Researcher: A tryptophan sits on a helix beside a beta strand in our target, the energy transducer TonB from Parvibaculum sp. The starting minibinder pairs its first strand with that one.

Target: PRNAPAFRLASPAPMPPVEAPSAPSISAETRAAGIRAYGSLVWRRIAERKPKGIHLPGTAYVNFALTDEGAIAAIRVARSSGNPELDAMALRTIEAAAPFDPPPPGLTSQDLVFEIPFNFR

Starting binder: DDNDVYSVNVFGPYAYVDEDKIKTESDFYQYVLELAKDELEEIGFGEVEATDKDGTVWNAIVILLDDGEEMPLYNINLTRIKQ

A model of the two together, with the target as the first chain:
């Protein structure tokens, strides 16, 4: 069971008006599901833009952050493939896939940081 | 109180990285996923302690969000451990 409730069990806070109903009811489960669904859309958009028929050794790892409107806020090659041409193609492919669809409501900026391995095999 | 908390969503696939070969943040993410591999495969969730290239110790909570064979997706949540 992946019910991170282990953390709740470790801090049985006796206190508070824990049920503040005015806050959005974004559960950890809803957040995870939103990231999963959005991540799938992001990945597919990038995959659609990936050049075909190219065979280069190596993998570039690209880290990118998206805004709540789906635009790229930041992008970098987090780990070079060792091949500047591959690294450049990875960046261009992800940039060409942007802007992405807006993410589901309730996700914060920390939820919108992705890292993708980019290779041509 | 240094509450450095980071979250990143990492697309697969797995890549094994030896502890002494961690040079980048990406290497560290792959190392964390490898440490949690058995728990991720068994229950889809893992919690590990890992030391990055700079010697900083992190508590890492990892979640398998999507187990697609071509593109698994993981959520990694890092919290700096004050020792």
């Amino acid at each position: 069971p992946r019910n991170a409730p282990a953390f709740r069990l470790a801090s049985p806070a006796p206190m508070p008006p824990v049920e503040a109903p005015s806050a959005p009811s974004i559960s950890a489960e809803t957040r995870a599901a939103g990231i999963r669904a959005y991540g799938s859309l992001v990945w597919r958009r990038i995959a659609e833009r990936k050049p075909k028929g190219i065979h280069l050794p190596g993998t570039a790892y690209v880290n990118f952050a998206l805004t709540d409107e789906g635009a790229i806020a930041a992008i970098r090659v987090a780990r070079s493939s060792g091949n500047p041409e591959l690294d450049a193609m990875a960046l261009r492919t992800i940039e060409a896939a942007a802007p992405f669809d807006p993410p589901p409501p309730g996700l914060t900026s920390q939820d919108l940081v992705f890292e993708i391995p980019f290779n041509f095999r | 109180d240094d509450n450095d908390v980071y979250s990143v969503n990492v697309f697969g696939p797995y890549a094994y990285v030896d502890e002494d070969k961690i040079k980048t943040e990406s290497d560290f993410y792959q190392y964390v996923l490898e440490l949690a591999k058995d728990e991720l495969e068994e229950i889809g969730f893992g919690e590990v302690e890992a030391t990055d290239k700079d010697g900083t110790v992190w508590n890492a909570i990892v979640i398998l969000l999507d187990d697609g064979e071509e593109m698994p997706l993981y959520n990694i949540n890092l919290t700096r451990i004050k020792q």

Modeller: All structures and outcomes here are computed rather than measured, so real binding may differ. Each trial mutates the best binder so far, the template, and is compared with it.

Researcher: What does N9W+E47D do? Binder N9 touches target I35 and F114 and hydrogen-bonds to the backbone of D111 and V113; binder E47 has no steady contact.

Modeller: Predicted affinity decreases sharply, and no reliable pose emerges. Tryptophan may be too bulky there, and lacks asparagine's amide.

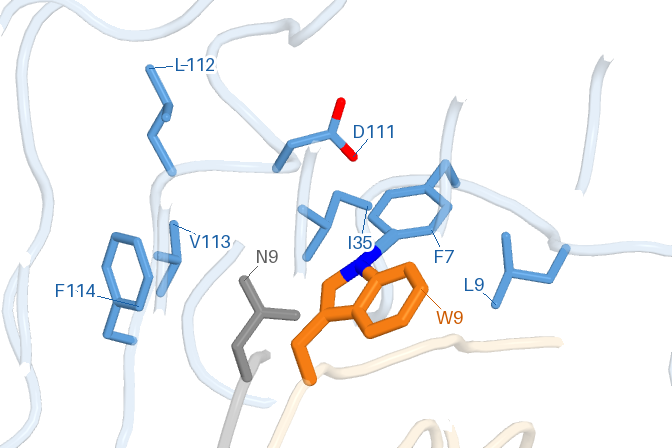
N9W near target I35, D111 and V113, with the old side chain gray, the new orange and target residues blue. Each close-up shows one of several predicted models, with close polar atoms joined by dashes; some don't hold up in repeat predictions, and the text doesn't count them.

Researcher: And F11L+M71L? Both binder residues touch target W43, and F11 also meets target G39, F114 and I116.

Modeller: This is a far poorer predicted binder, with uncertain placement. The shorter leucines may underfill this hydrophobic patch.

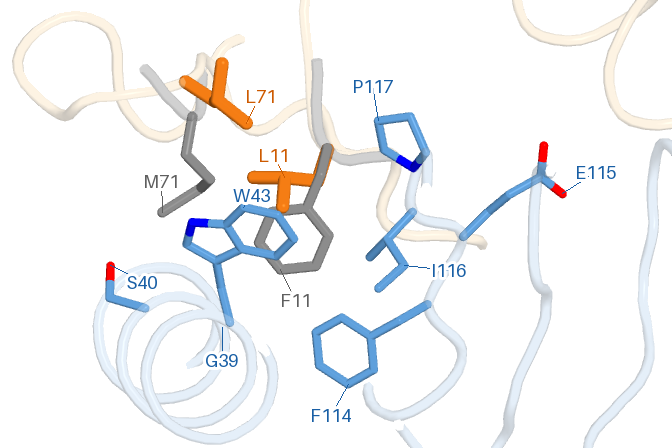
F11L+M71L near target G39, W43 and F114.

Researcher: How about F11Y+Y29F? Binder F11 occupies that patch, while Y29 rests against target E115.

Modeller: It scores about level, so the template stays. The pose shifts, both rings keep their contacts, and the new hydroxyl bonds to target G39's backbone. Either aromatic seems acceptable at these positions.

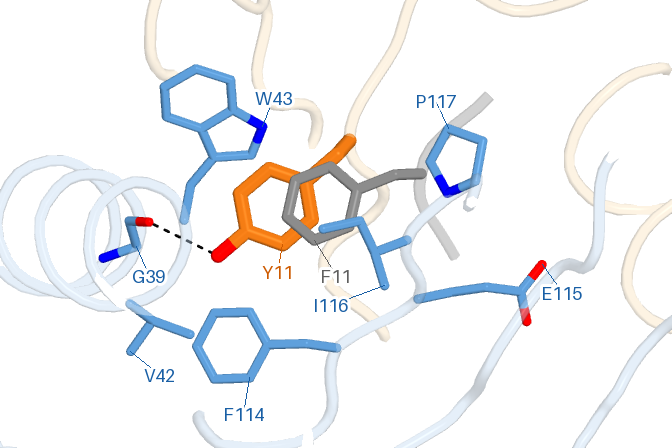
F11Y near target G39, W43 and I116.

Researcher: What of I61V+M71F+L73E? Binder I61 has no steady contact, M71 touches target W43, and L73 grazes target I35, R36 and G39.

Modeller: The predicted effect is strongly negative, leaving no dependable pose. A rigid ring or new charge might disturb packing, but the cause is unresolved.

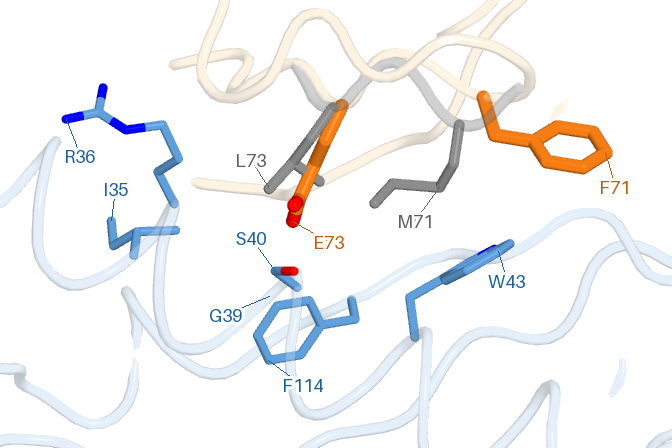
M71F+L73E on the template's pose, near target R36 and W43.

Researcher: And Y6I+S26T? Binder Y6 lacks a steady partner; S26 touches target Y61 and R79 and hydrogen-bonds to E115.

Modeller: Predicted affinity increases, making this the template. Threonine keeps those contacts and also presses against target E115, perhaps through its extra methyl. As the pose shifts, binder Q30 bonds to target Y61 and binder L65 loses its backbone bond to target R36. Either mutation could contribute.

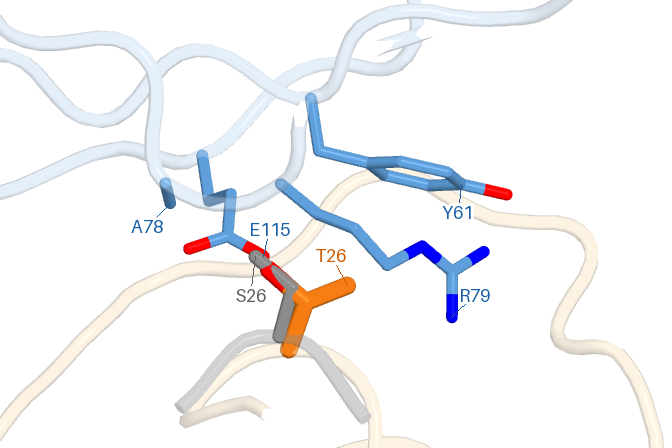
S26T near target Y61, R79 and E115.

Researcher: What about T24D+T26D+E69D? Binder T24 touches target R79, T26 bonds to target E115, and binder E69 makes no lasting contact.

Modeller: It scores far below the template and cannot be placed reliably. Aspartate at 26 may repel target E115.

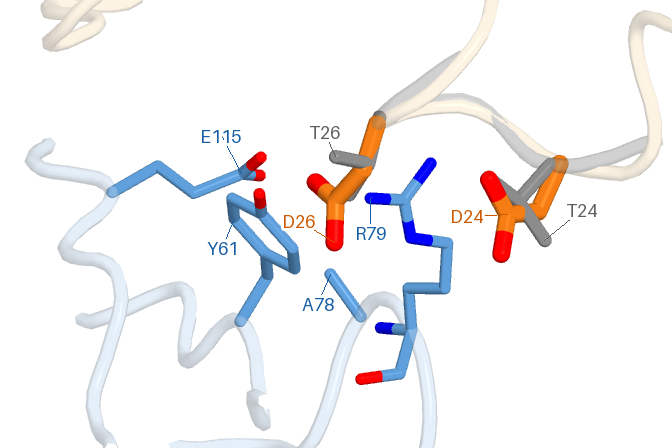
T24D+T26D on the template's pose, near target R79 and E115.

Researcher: And N9S+L65Y? Binder N9's side chain bonds to the target backbone, and L65 lies against target A32 and I35.

Modeller: This is predicted to weaken binding greatly. Tyrosine adds contact with target R36, while the pose moves and binder Q30 loses its bond. Serine retains strand pairing but loses the side-chain hydrogen bonds, possibly because it is too short.

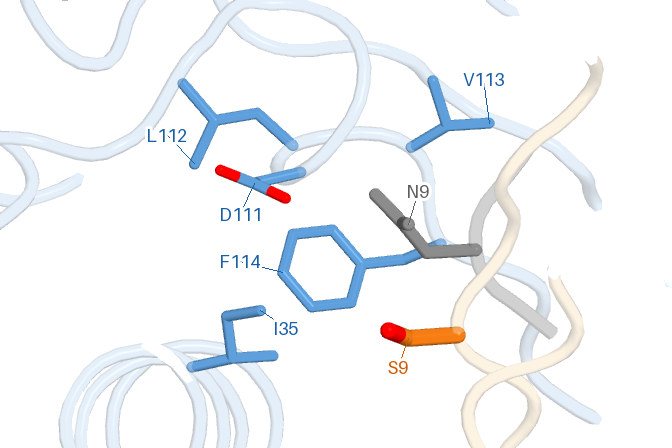
N9S near target D111, V113 and F114.

Researcher: How does S7N+T26R fare? Binder S7 grazes target Q110 and V113; T26 sits among target Y61, R79 and E115.

Modeller: Predicted affinity decreases steeply. Arginine forms a salt bridge with target E115, but the shifted pose brings binder E25 near that same acid, a possible repulsion. E25 also bonds to target N63, while binder Q30 loses its bond.

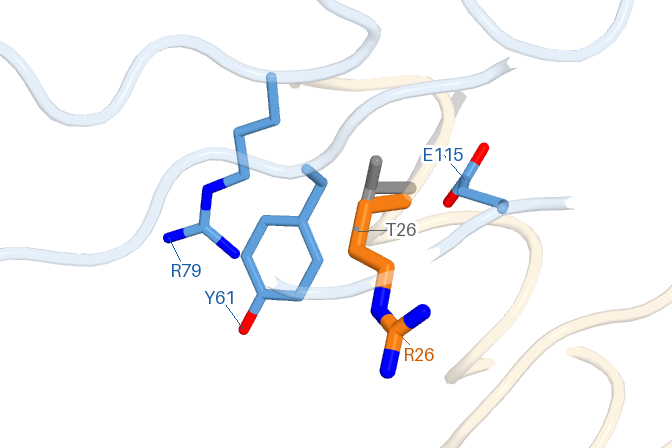
T26R near target Y61, R79 and E115, with the template laid onto the new pose.

Researcher: And F11D+Y29G+L65K? Binder F11 fills the patch at target W43, Y29 meets target E115, and L65 meets target A32 and I35.

Modeller: It is a much poorer predicted binder, without a credible pose. Charges probably suit those nonpolar surfaces badly, and glycine may loosen the binder's helix.

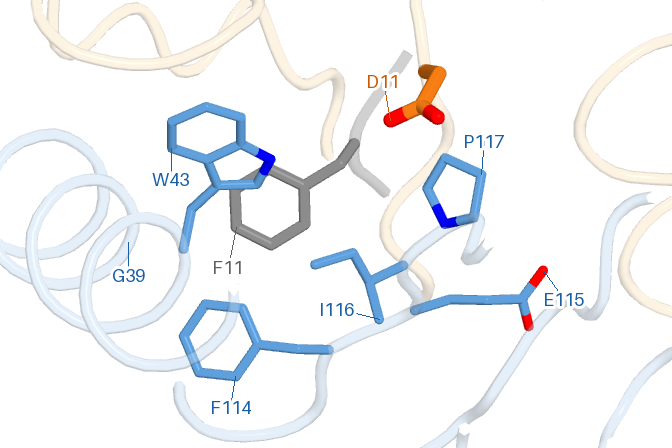
F11D on the template's pose, near target W43, F114 and I116.

Researcher: What about A15E+E25P+T56I? Binder E25 forms a salt bridge with target R76; the others lack steady contacts.

Modeller: The predicted effect is positive, and this becomes the template. Binder E15 hydrogen-bonds to target Y61 and pairs with R79. That plausibly outweighs losing the contacts of binder T24, E25 and Q30, though proline may also suit the start of the helix.

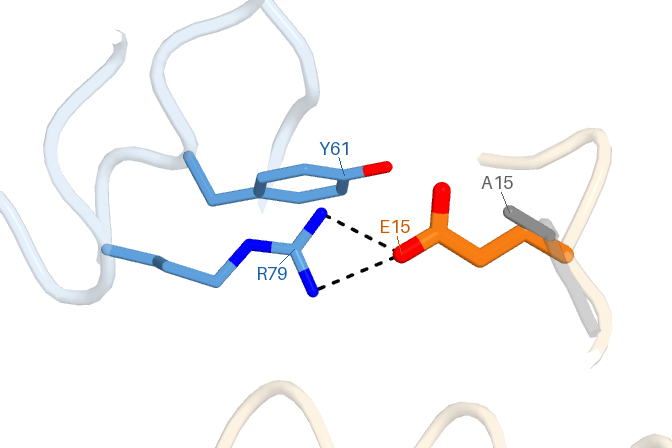
A15E near target Y61 and R79, with the previous template laid onto the new pose.

Researcher: And S7T+K53F? Binder S7 now bonds to target Q110's backbone; binder K53 has no regular partner.

Modeller: Predicted affinity decreases greatly, with no trustworthy pose. Threonine's branch might crowd the serine's site, though either mutation could be responsible.

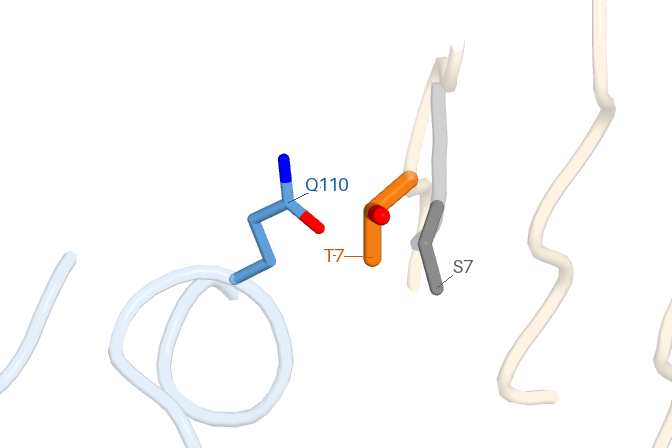
S7T near target Q110.

Researcher: What does T26G+E41S+E70Q do? Binder T26 contacts target Y61, R79 and E115, binder E70 touches target W43, and binder E41 has no steady contact.

Modeller: It scores far below the template. In a shifted pose, glutamine still touches target W43, but glycine only skims E115. Losing threonine's packing and hydrogen bond is the likely cost.

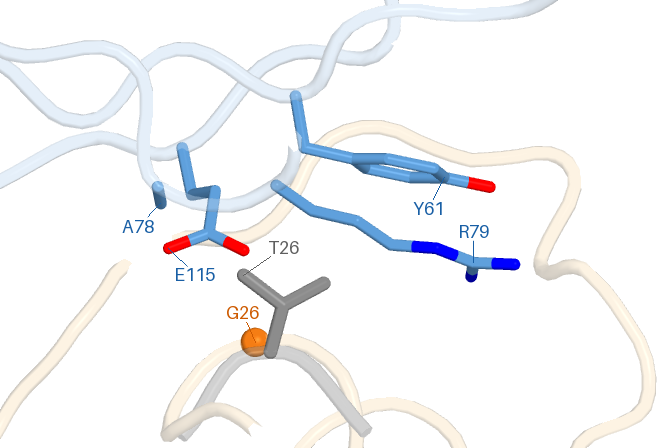
T26G near target Y61, R79 and E115.

Researcher: And I43T+D66K? Binder D66 forms a salt bridge with target R36; binder I43 makes no lasting contact.

Modeller: Predicted affinity is essentially unchanged, so the template stays. The pose moves and lysine still lies against target R36, suggesting the salt bridge is dispensable.

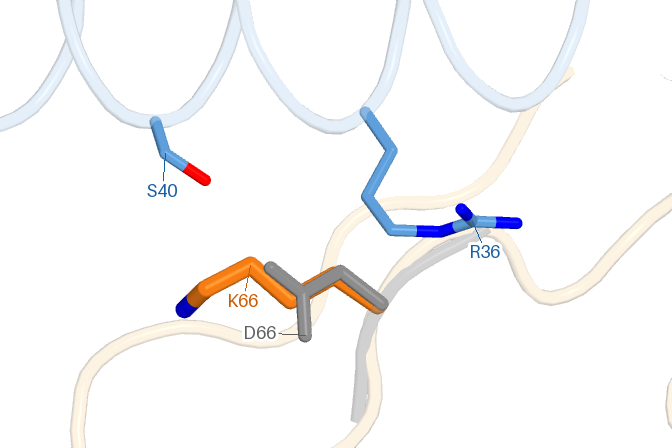
D66K near target R36 and S40, with the template laid onto the new pose.

Researcher: How about S7T+K53F+D66K? Binder S7 bonds to target Q110, D66 pairs with target R36, and binder K53 lacks a partner.

Modeller: The predicted effect is strongly negative, and placement is uncertain. Since D66K is tolerated alongside I43T, suspicion falls on S7T+K53F.

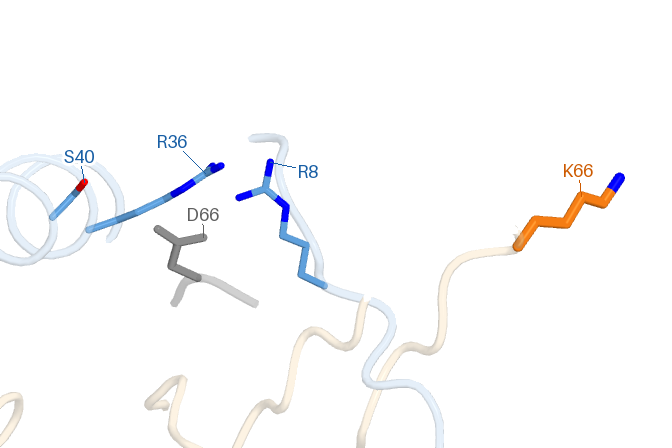
D66K on the template's pose, near target R8, R36 and S40.

Researcher: And Y29L+G46A+K53F? Only binder Y29 has a steady contact, with target E115.

Modeller: It scores about the same and is not carried forward. Leucine only brushes E115, but the shifted binder's I6, V8 and P25 reach target L9, F114 and F7 respectively, perhaps compensating. Tolerance of K53F here points toward S7T in the earlier losses.

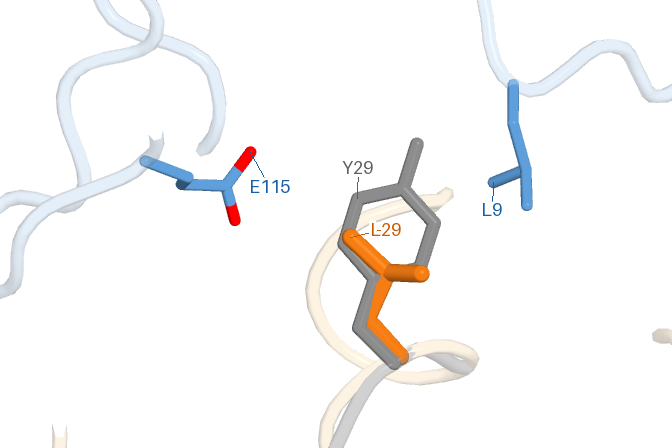
Y29L near target L9 and E115, with the template laid onto the new pose.

Researcher: What of Y16K+D27H+D66S? Binder D27 and D66 pair with target R79 and R36 respectively; binder Y16 has no steady contact.

Modeller: This is predicted to weaken binding substantially. The pose shifts and both salt bridges vanish, although serine reaches target W43 and binder Q30 meets target Y61. The bridge to R79 may matter more, given the tolerance of D66K, but Y16K could contribute.

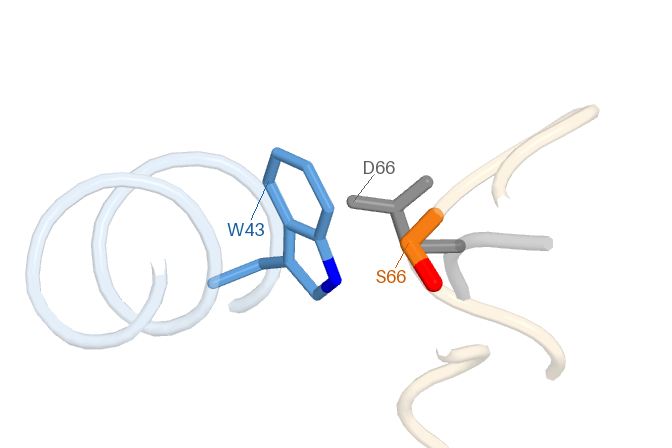
D66S near target W43, with the template laid onto the new pose.

Researcher: And S7F+N9K+D67Y? Binder S7 and N9 bond to the target backbone at Q110, D111 and V113; binder D67 lacks a partner.

Modeller: It is a far poorer predicted binder. Phenylalanine touches target Q110 and lysine meets I35 and F114, while binder L65 slips off target A32. Strand pairing survives, but packing apparently cannot replace the lost side-chain hydrogen bonds.

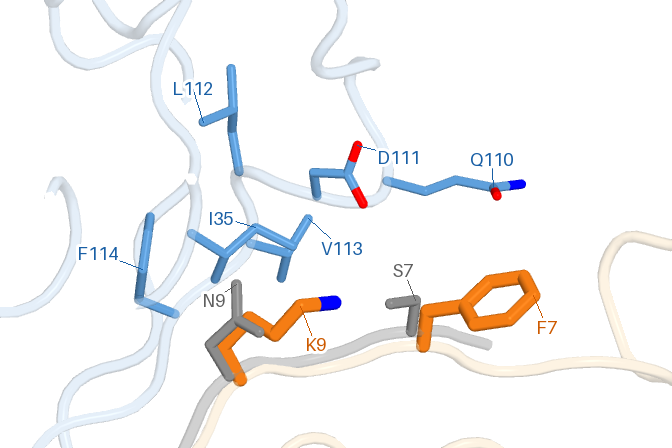
S7F+N9K near target Q110, D111 and V113.

Researcher: Which design is best overall?

Modeller: The template carrying Y6I+A15E+E25P+S26T+T56I, which scores far above the start and has a confidently predicted interface.

Final binder: DDNDVISVNVFGPYEYVDEDKIKTPTDFYQYVLELAKDELEEIGFGEVEATDKDGIVWNAIVILLDDGEEMPLYNINLTRIKQ

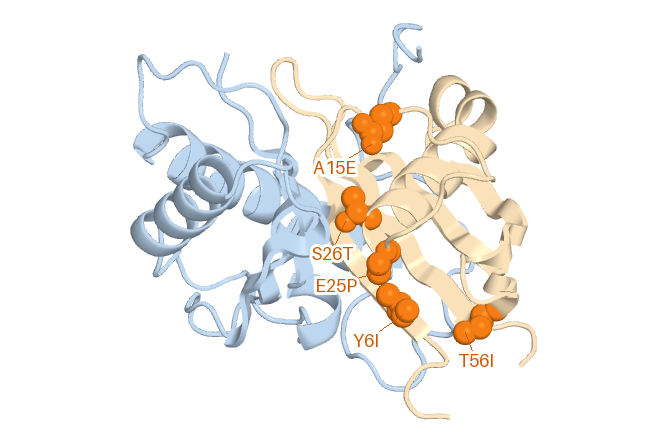
The final complex, with the target pale blue, the binder pale orange and side chains changed from the start as orange spheres.

Researcher: What does this target want from a binder?

Modeller: The predictions favor a strand paired with target V113 and E115, with serine at binder position 7 and asparagine at 9 bonding to the target backbone. They favor phenylalanine or tyrosine at 11 against target W43, F114 and I116, supported by nonpolar residues at 65 and 71. Around target Y61, R79 and E115, they prefer threonine at 26 and acids at 15 and 27. Binder positions 29 and 66 look more forgiving.

Because the mutations come in groups, individual preferences remain inferences. With that caveat, the predictions argue against enlarging 7, replacing the amide at 9, removing the ring at 11, or putting glycine or either charge at 26.